Student: The target is a carrier domain-containing protein from Micromonosporaceae: MTDVFHRVRRVIATVAKIPEADIKPENPVTGLANVDSIVLLEVVARTELELGIEIDEEALFGIATVGEFVTACEQQLAEDEKGDNDGTTTQAAPDRAAGDVLRA

The starting design is a nanobody: QVKLEESGGGLVQAGRSLRLSCAASEHTDNVLVMGWFRQAPGKERESVAVIIWNSGRTSYADSVKGRFTISRDNAKKTLYLQMNSLKPEDTAVYYCAAEDLSPPGFQSWGQGTQVTVSS

The predicted pose of the binder on its target:
Amino acid sequence: MTDVFHRVRRVIATVAKIPEADIKPENPVTGLANVDSIVLLEVVARTELELGIEIDEEALFGIATVGEFVTACEQQLAEDEKGDNDGTTTQAAPDRAAGDVLRA
Amino acid sequence: QVKLEESGGGLVQAGRSLRLSCAASEHTDNVLVMGWFRQAPGKERESVAVIIWNSGRTSYADSVKGRFTISRDNAKKTLYLQMNSLKPEDTAVYYCAAEDLSPPGFQSWGQGTQVTVSS
Repeated sequence: MTDVFHRVRRVIATVAKIPEADIKPENPVTGLANVDSIVLLEVVARTELELGIEIDEEALFGIATVGEFVTACEQQLAEDEKGDNDGTTTQAAPDRAAGDVLRA
Repeated sequence: QVKLEESGGGLVQAGRSLRLSCAASEHTDNVLVMGWFRQAPGKERESVAVIIWNSGRTSYADSVKGRFTISRDNAKKTLYLQMNSLKPEDTAVYYCAAEDLSPPGFQSWGQGTQVTVSS
């Protein structure tokens, strides 16, 4: 059980106004109370702020469960740590944002 | 707190379009998410569309997907809602709102602008 899961769970609980105990890795993100596609976008924004990351839209595509979202966050953190060690990688802006990237 | 002013509401026939604007001023560097909300008489306020201010990533309520487009102009600190194919069900007061970096939740709200769609 990772520190990332606990932080993501807290963000979801705060944004959706539901108890942390109701949020488990196997839960579909669309199966949580009070969670629709707009709340999911707030969760993404707040999570990126909390973790200091920017999650690639391709990494968000196809995520169905809380656990999958946590994994995407962990992968982005790991990629950022590699980039910090390198310190030279500059990435061009992505072409365009896809629409709703999280599955409802 | 960021200061928000909406404009662009009015009376329109069903099937027509309107564009709402929201000018943001003061403390705009603290904004995480902006959005449009609406409230019809006798109903609870509901989310219409939101945009992550930095990335421009958007999300919409199911009832407006394909008809409404949220956008922003970072240089002008202005949020927009393009409302196409309007229906009588879209009749409501529309509010611009902002969620700051801290605390969580939409804490800054405009005064609202009335949109009335006649059949």

How does it sit?

Tutor: Mostly against a helical face. Numbering each chain sequentially, the binder's CDR2 covers target I38, L41 and A45, while CDR1 and CDR3 gather around target R46 and L49. All structures and binding outcomes here are predicted, not measured.

Student: The first trial combines L32F, I52D and S59M. Binder L32 rests on target A45, R46 and L49, I52 on L41 and A45, and S59 hydrogen-bonds to S37 and I38. Does this weaken binding?

Tutor: Yes, it is predicted to. F32 loses target L49, M59 packs without the hydrogen bonds, and D52 trades nonpolar contacts for a place near the like-charged target E48. Any of these could contribute. The starting design remains the current lead.

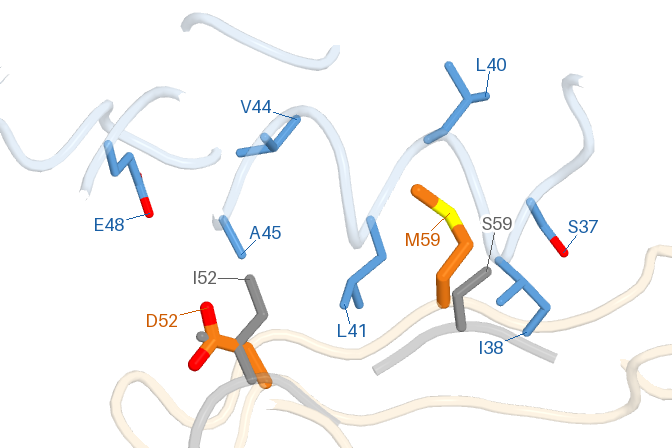
S59M and I52D near target S37, L41, A45 and E48, with old side chains gray, new ones orange and target residues blue. The close-ups each come from a single predicted structure, whose polar contacts are dashed; a bond that most other predictions lack is treated as absent in the text.

Student: Binder G105, in CDR3, only grazes target R46. True or false: G105I strengthens binding.

Tutor: False; predicted binding gets much weaker, with no reliable pose. Perhaps the loop needs glycine's backbone freedom, or has no room for a branched side chain.

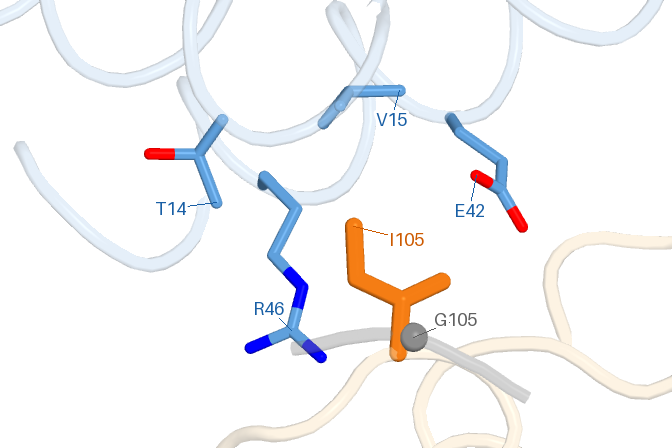
G105I beside target T14, V15, E42 and R46.

Student: Binder N54, in CDR2, makes no lasting target contact. Judge N54R: does binding drop?

Tutor: No, it climbs in the prediction, and this becomes the current lead. R54 makes no lasting contact either, so the contacts don't explain the gain.

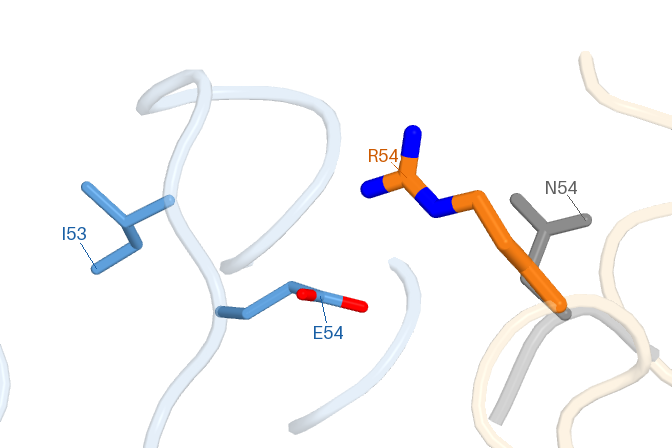
N54R near target I53 and E54.

Student: In CDR3, binder L101 touches target L49 and bonds through its backbone to R46, while P104 lies against T14 and R46. Predict the consequence of L101Q with P104K.

Tutor: Probably no change in engagement, so neither is kept. Q101 preserves the leucine's contacts. K104 loses steady contact, but binder S102 gains a backbone hydrogen bond to target R46, which may compensate.

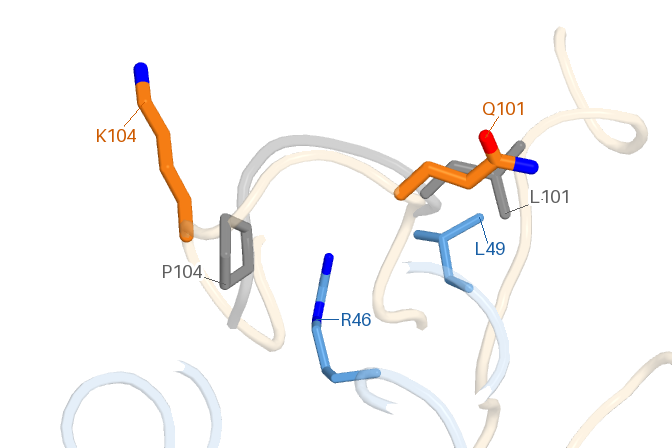
L101Q and P104K by target R46 and L49, with the old binder laid onto the new pose.

Student: Binder R57 touches target L41, forms a salt bridge with E48 and hydrogen-bonds to the I55 backbone. Binder P103 just brushes target R46. Do R57L and P103R together weaken binding?

Tutor: No, they are predicted to strengthen it, and both enter the current lead. L57 gives up those contacts and leans on target E57, binder R103 makes a backbone hydrogen bond to target R46, and binder I52 reaches target V44. Proline has no backbone NH, so replacing it may help the loop bond, but neither mutation can take sole credit.

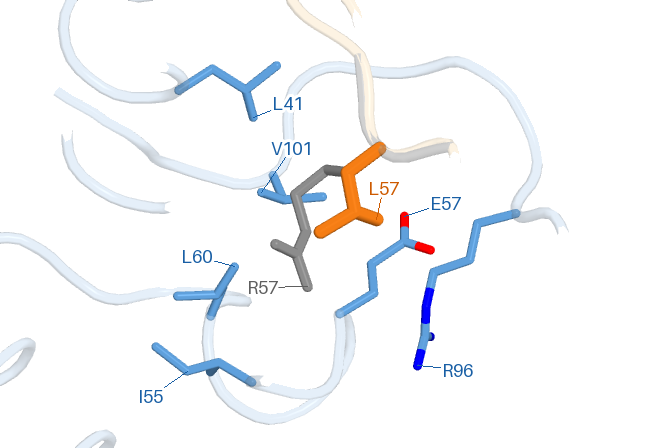
R57L near target L41, I55, E57 and L60, with the old binder laid onto the new pose.

Student: Binder S59 hydrogen-bonds to target S37 and I38 and sits against I38 and L41. True or false: S59D strengthens binding.

Tutor: False; modelled binding falls sharply. D59 still bonds to target S37 and gains a salt bridge with the target's own R103, but loses I38 and L41. Binder Y60 also loses its backbone bond to S37. A charge probably fits poorly against that nonpolar patch.

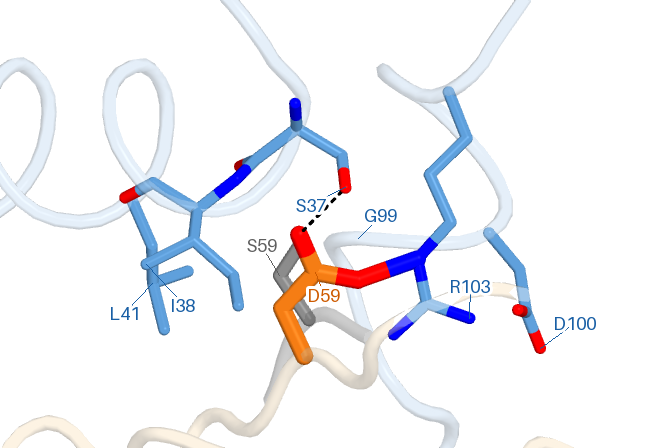
S59D among target S37, I38, L41, G99 and R103.

Student: Binder V33 hardly reaches target A45, T58 hydrogen-bonds to the target G99 backbone, and L101 contacts R46 and L49. Judge V33F, T58A and L101M together: does binding drop?

Tutor: No, it is expected to climb, and all three join the current lead. F33 spreads over target L41, E42 and A45, A58 skims L41, and M101 keeps the leucine's contacts. Binder L57 now reaches target L41, although S59 loses some hydrogen bonding and F106 leaves target E42. The aromatic ring's wider coverage is a plausible reason, but it is not isolated.

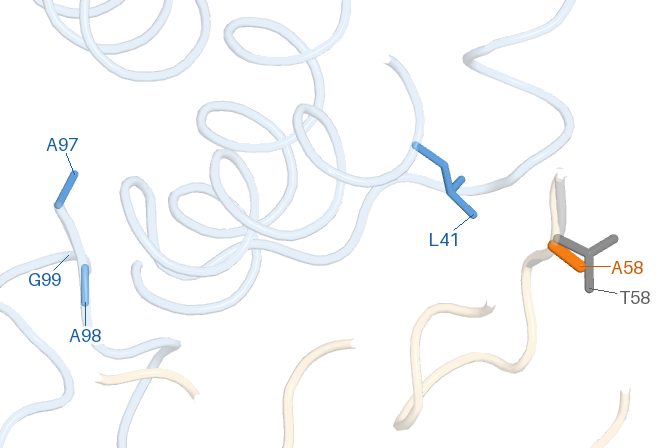
T58A near target L41, A97, A98 and G99.

Student: Binder P104 still lies against target T14 and R46. Predict the consequence of P104G.

Tutor: Probably much weaker engagement. G104 retains only a glancing touch on target R46. Since the earlier lysine variant lost those contacts without an overall penalty, glycine may also make the loop too flexible.

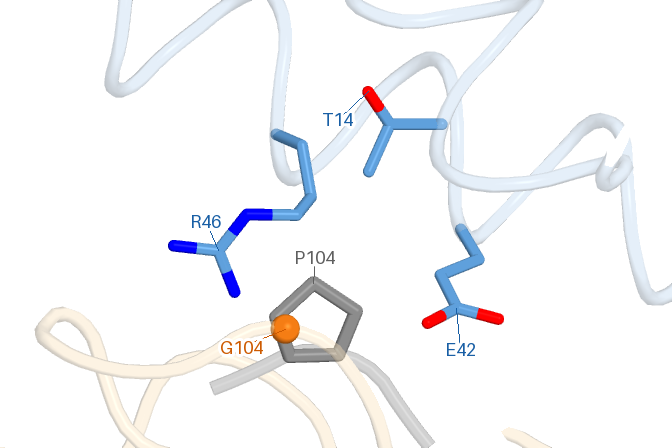
P104G beside target T14, E42 and R46.

Student: Binder V50 covers target I38 and L41, S55 grazes E54, and E99 forms a salt bridge with R46 while lying against the like-charged E42. Does combining V50I, S55N and E99W weaken binding?

Tutor: Yes, greatly, in a prediction that settles on no trustworthy pose. Tryptophan cannot form the salt bridge, and the added bulk at 50 and 99 may crowd the helix, but the cause is unresolved.

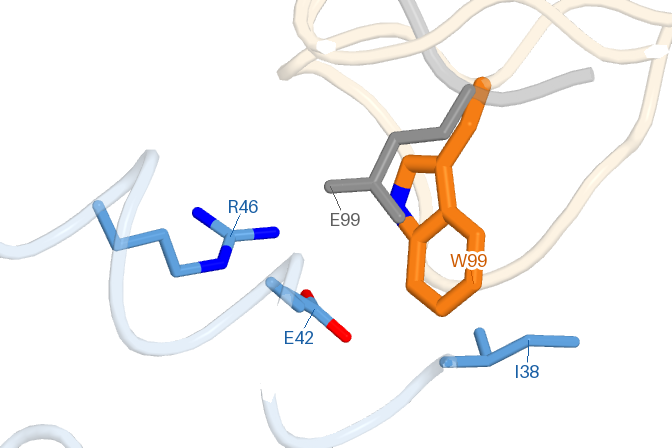
E99W near target I38, E42 and R46.

Student: In the current lead, binder R54 now forms a salt bridge with target E54. True or false: R54S strengthens binding.

Tutor: False; predicted binding is essentially unchanged, and arginine stays. S54 has no steady contact, which suggests the salt bridge adds little.

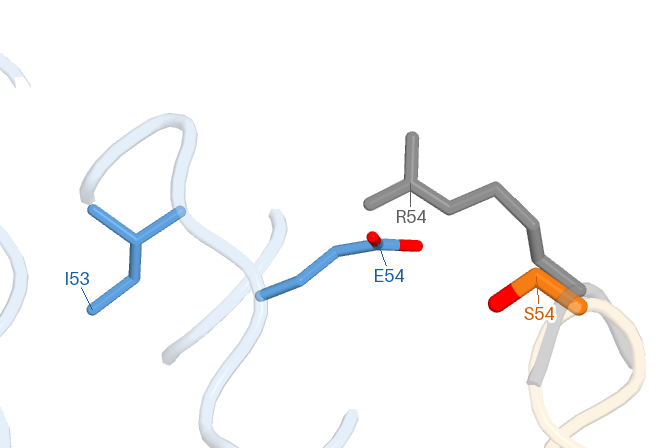
R54S near target I53 and E54.

Student: Binder L57 rests on target L41 and E57. Judge L57E: does binding drop?

Tutor: Yes, it drops steeply in the prediction, and no dependable pose emerges. Target E48, D56 and E57 lie nearby, so repulsion is a likely reason. That fits with both arginine and leucine being accommodated here.

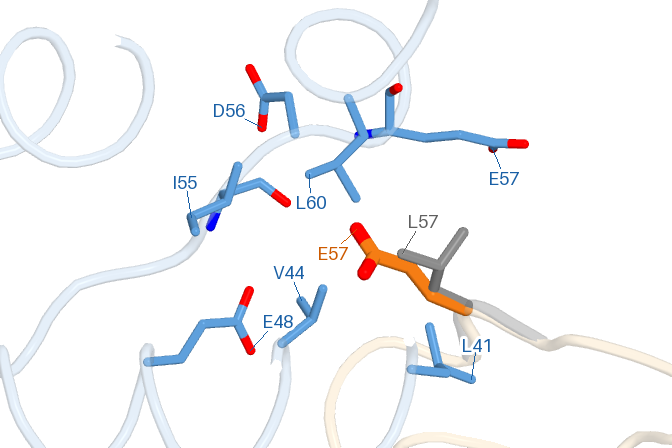
L57E among target L41, E48, D56 and E57, with the variant laid onto the earlier design's pose.

Student: Binder L32 lies on target A45 and R46, S55 brushes E54, and the D100 backbone bonds to R46. Predict the consequence of L32I, S55I and D100A.

Tutor: Probably far weaker engagement, with the placement uncertain. Isoleucine branches closer to the backbone than leucine and may fit differently, while alanine removes a negative charge near target R46. These effects cannot be separated from that of S55I.

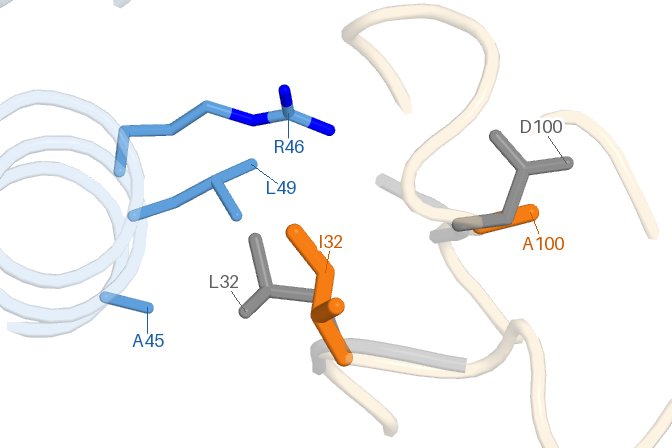
L32I and D100A by target A45, R46 and L49, with the variant laid onto the earlier design's pose.

Student: Back to binder R54 and its salt bridge with target E54. Does R54Y weaken binding?

Tutor: No, predicted binding looks unaffected, and the current lead stands. Y54 hydrogen-bonds to target E48 and lies against E54. With arginine, serine and tyrosine faring alike, this position seems permissive.

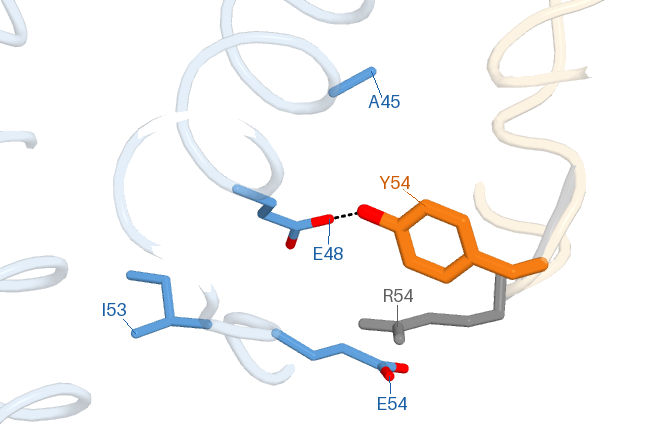
R54Y near target A45, E48, I53 and E54.

Student: Binder L57 touches target L41 and E57, S59 bonds to the S37 backbone beside I38 and L41, and binder R103 makes its backbone bond to target R46. True or false: L57D, S59F and R103E together strengthen binding.

Tutor: False; computed binding is far weaker and the pose unreliable. Aspartate at 57 may meet the same repulsion as glutamate, and phenylalanine may be too large at 59. The charge reversal's contribution is unknown.

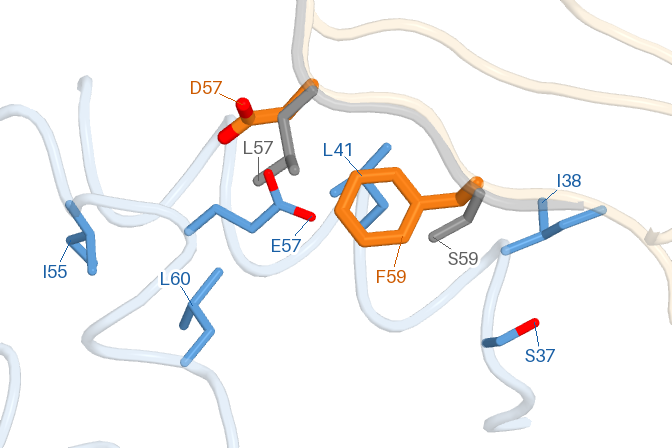
S59F and L57D near target S37, I38, L41 and E57, with the variant laid onto the earlier design's pose.

Student: Binder L32 covers target A45 and R46. Judge L32G alone: does binding drop?

Tutor: Yes, a large drop is predicted, without a convincing pose. Glycine removes the side chain that covers that stretch of helix and may loosen CDR1 too.

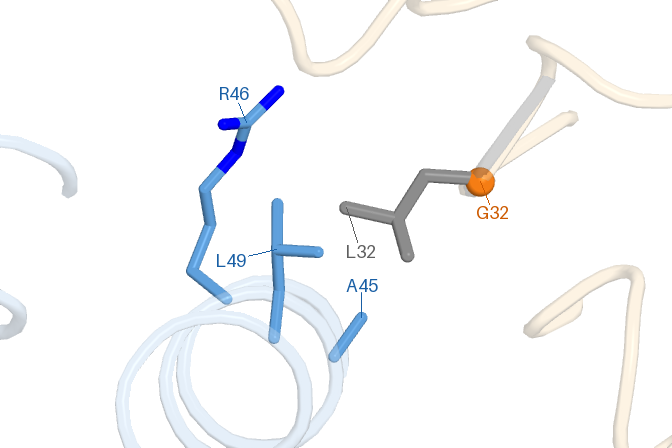
L32G by target A45, R46 and L49, with the variant laid onto the earlier design's pose.

Student: Binder L32 contacts target A45 and R46, S59 contacts S37, I38 and L41, and P104 contacts T14 and R46. Predict the consequence of L32E, S59F and P104H.

Tutor: Probably much weaker engagement, and the pose is again uncertain. The variant puts a charge on a packing site, adds bulk at 59 and removes proline's rigidity. Any of those might be responsible.

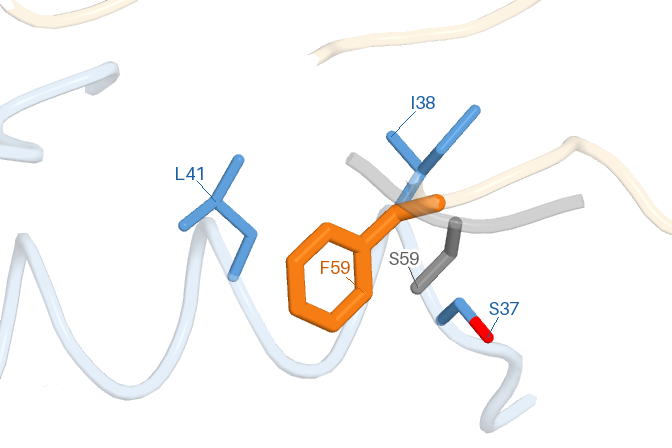
S59F against target S37, I38 and L41.

Student: Which design comes out best overall?

Tutor: The one carrying V33F, N54R, R57L, T58A, L101M and P103R. It is predicted to bind far better than the start, with a confidently modelled interface.

Its sequence is: QVKLEESGGGLVQAGRSLRLSCAASEHTDNVLFMGWFRQAPGKERESVAVIIWRSGLASYADSVKGRFTISRDNAKKTLYLQMNSLKPEDTAVYYCAAEDMSRPGFQSWGQGTQVTVSS

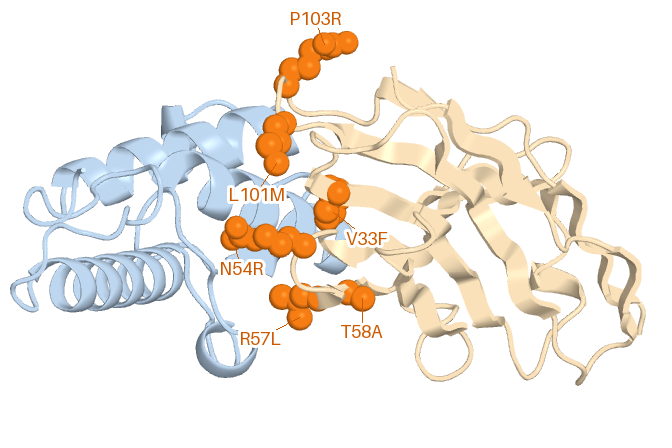
The whole final complex, with the target pale blue, the binder pale orange and side chains that differ from the start as orange spheres.

Student: So what does this target want from a binder?

Tutor: The predictions favor nonpolar coverage of target I38, L41, V44 and A45. Binder V50, I52, L57 and L32 supply it, along with an aromatic ring at 33, though that ring's benefit appears only in combination. At binder 59 they favor a small, uncharged serine, beside the Y60 backbone bond to target S37.

They also favor a CDR3 that surrounds target R46, with backbone hydrogen bonds from binder 100, 101 and 103 and a salt bridge from E99. Proline at 104 and glycine at 105 seem to suit that loop's shape. Binder 54 allows variety, and leucine, glutamine and methionine all reach target L49 from 101.

The clearest things to avoid are negative charge at binder 57 or 59, glycine at 32 or 104, and isoleucine at 105. Bulk at 59 or 99 and negative charge at 52 are also suspect, but that evidence comes only from combined mutations.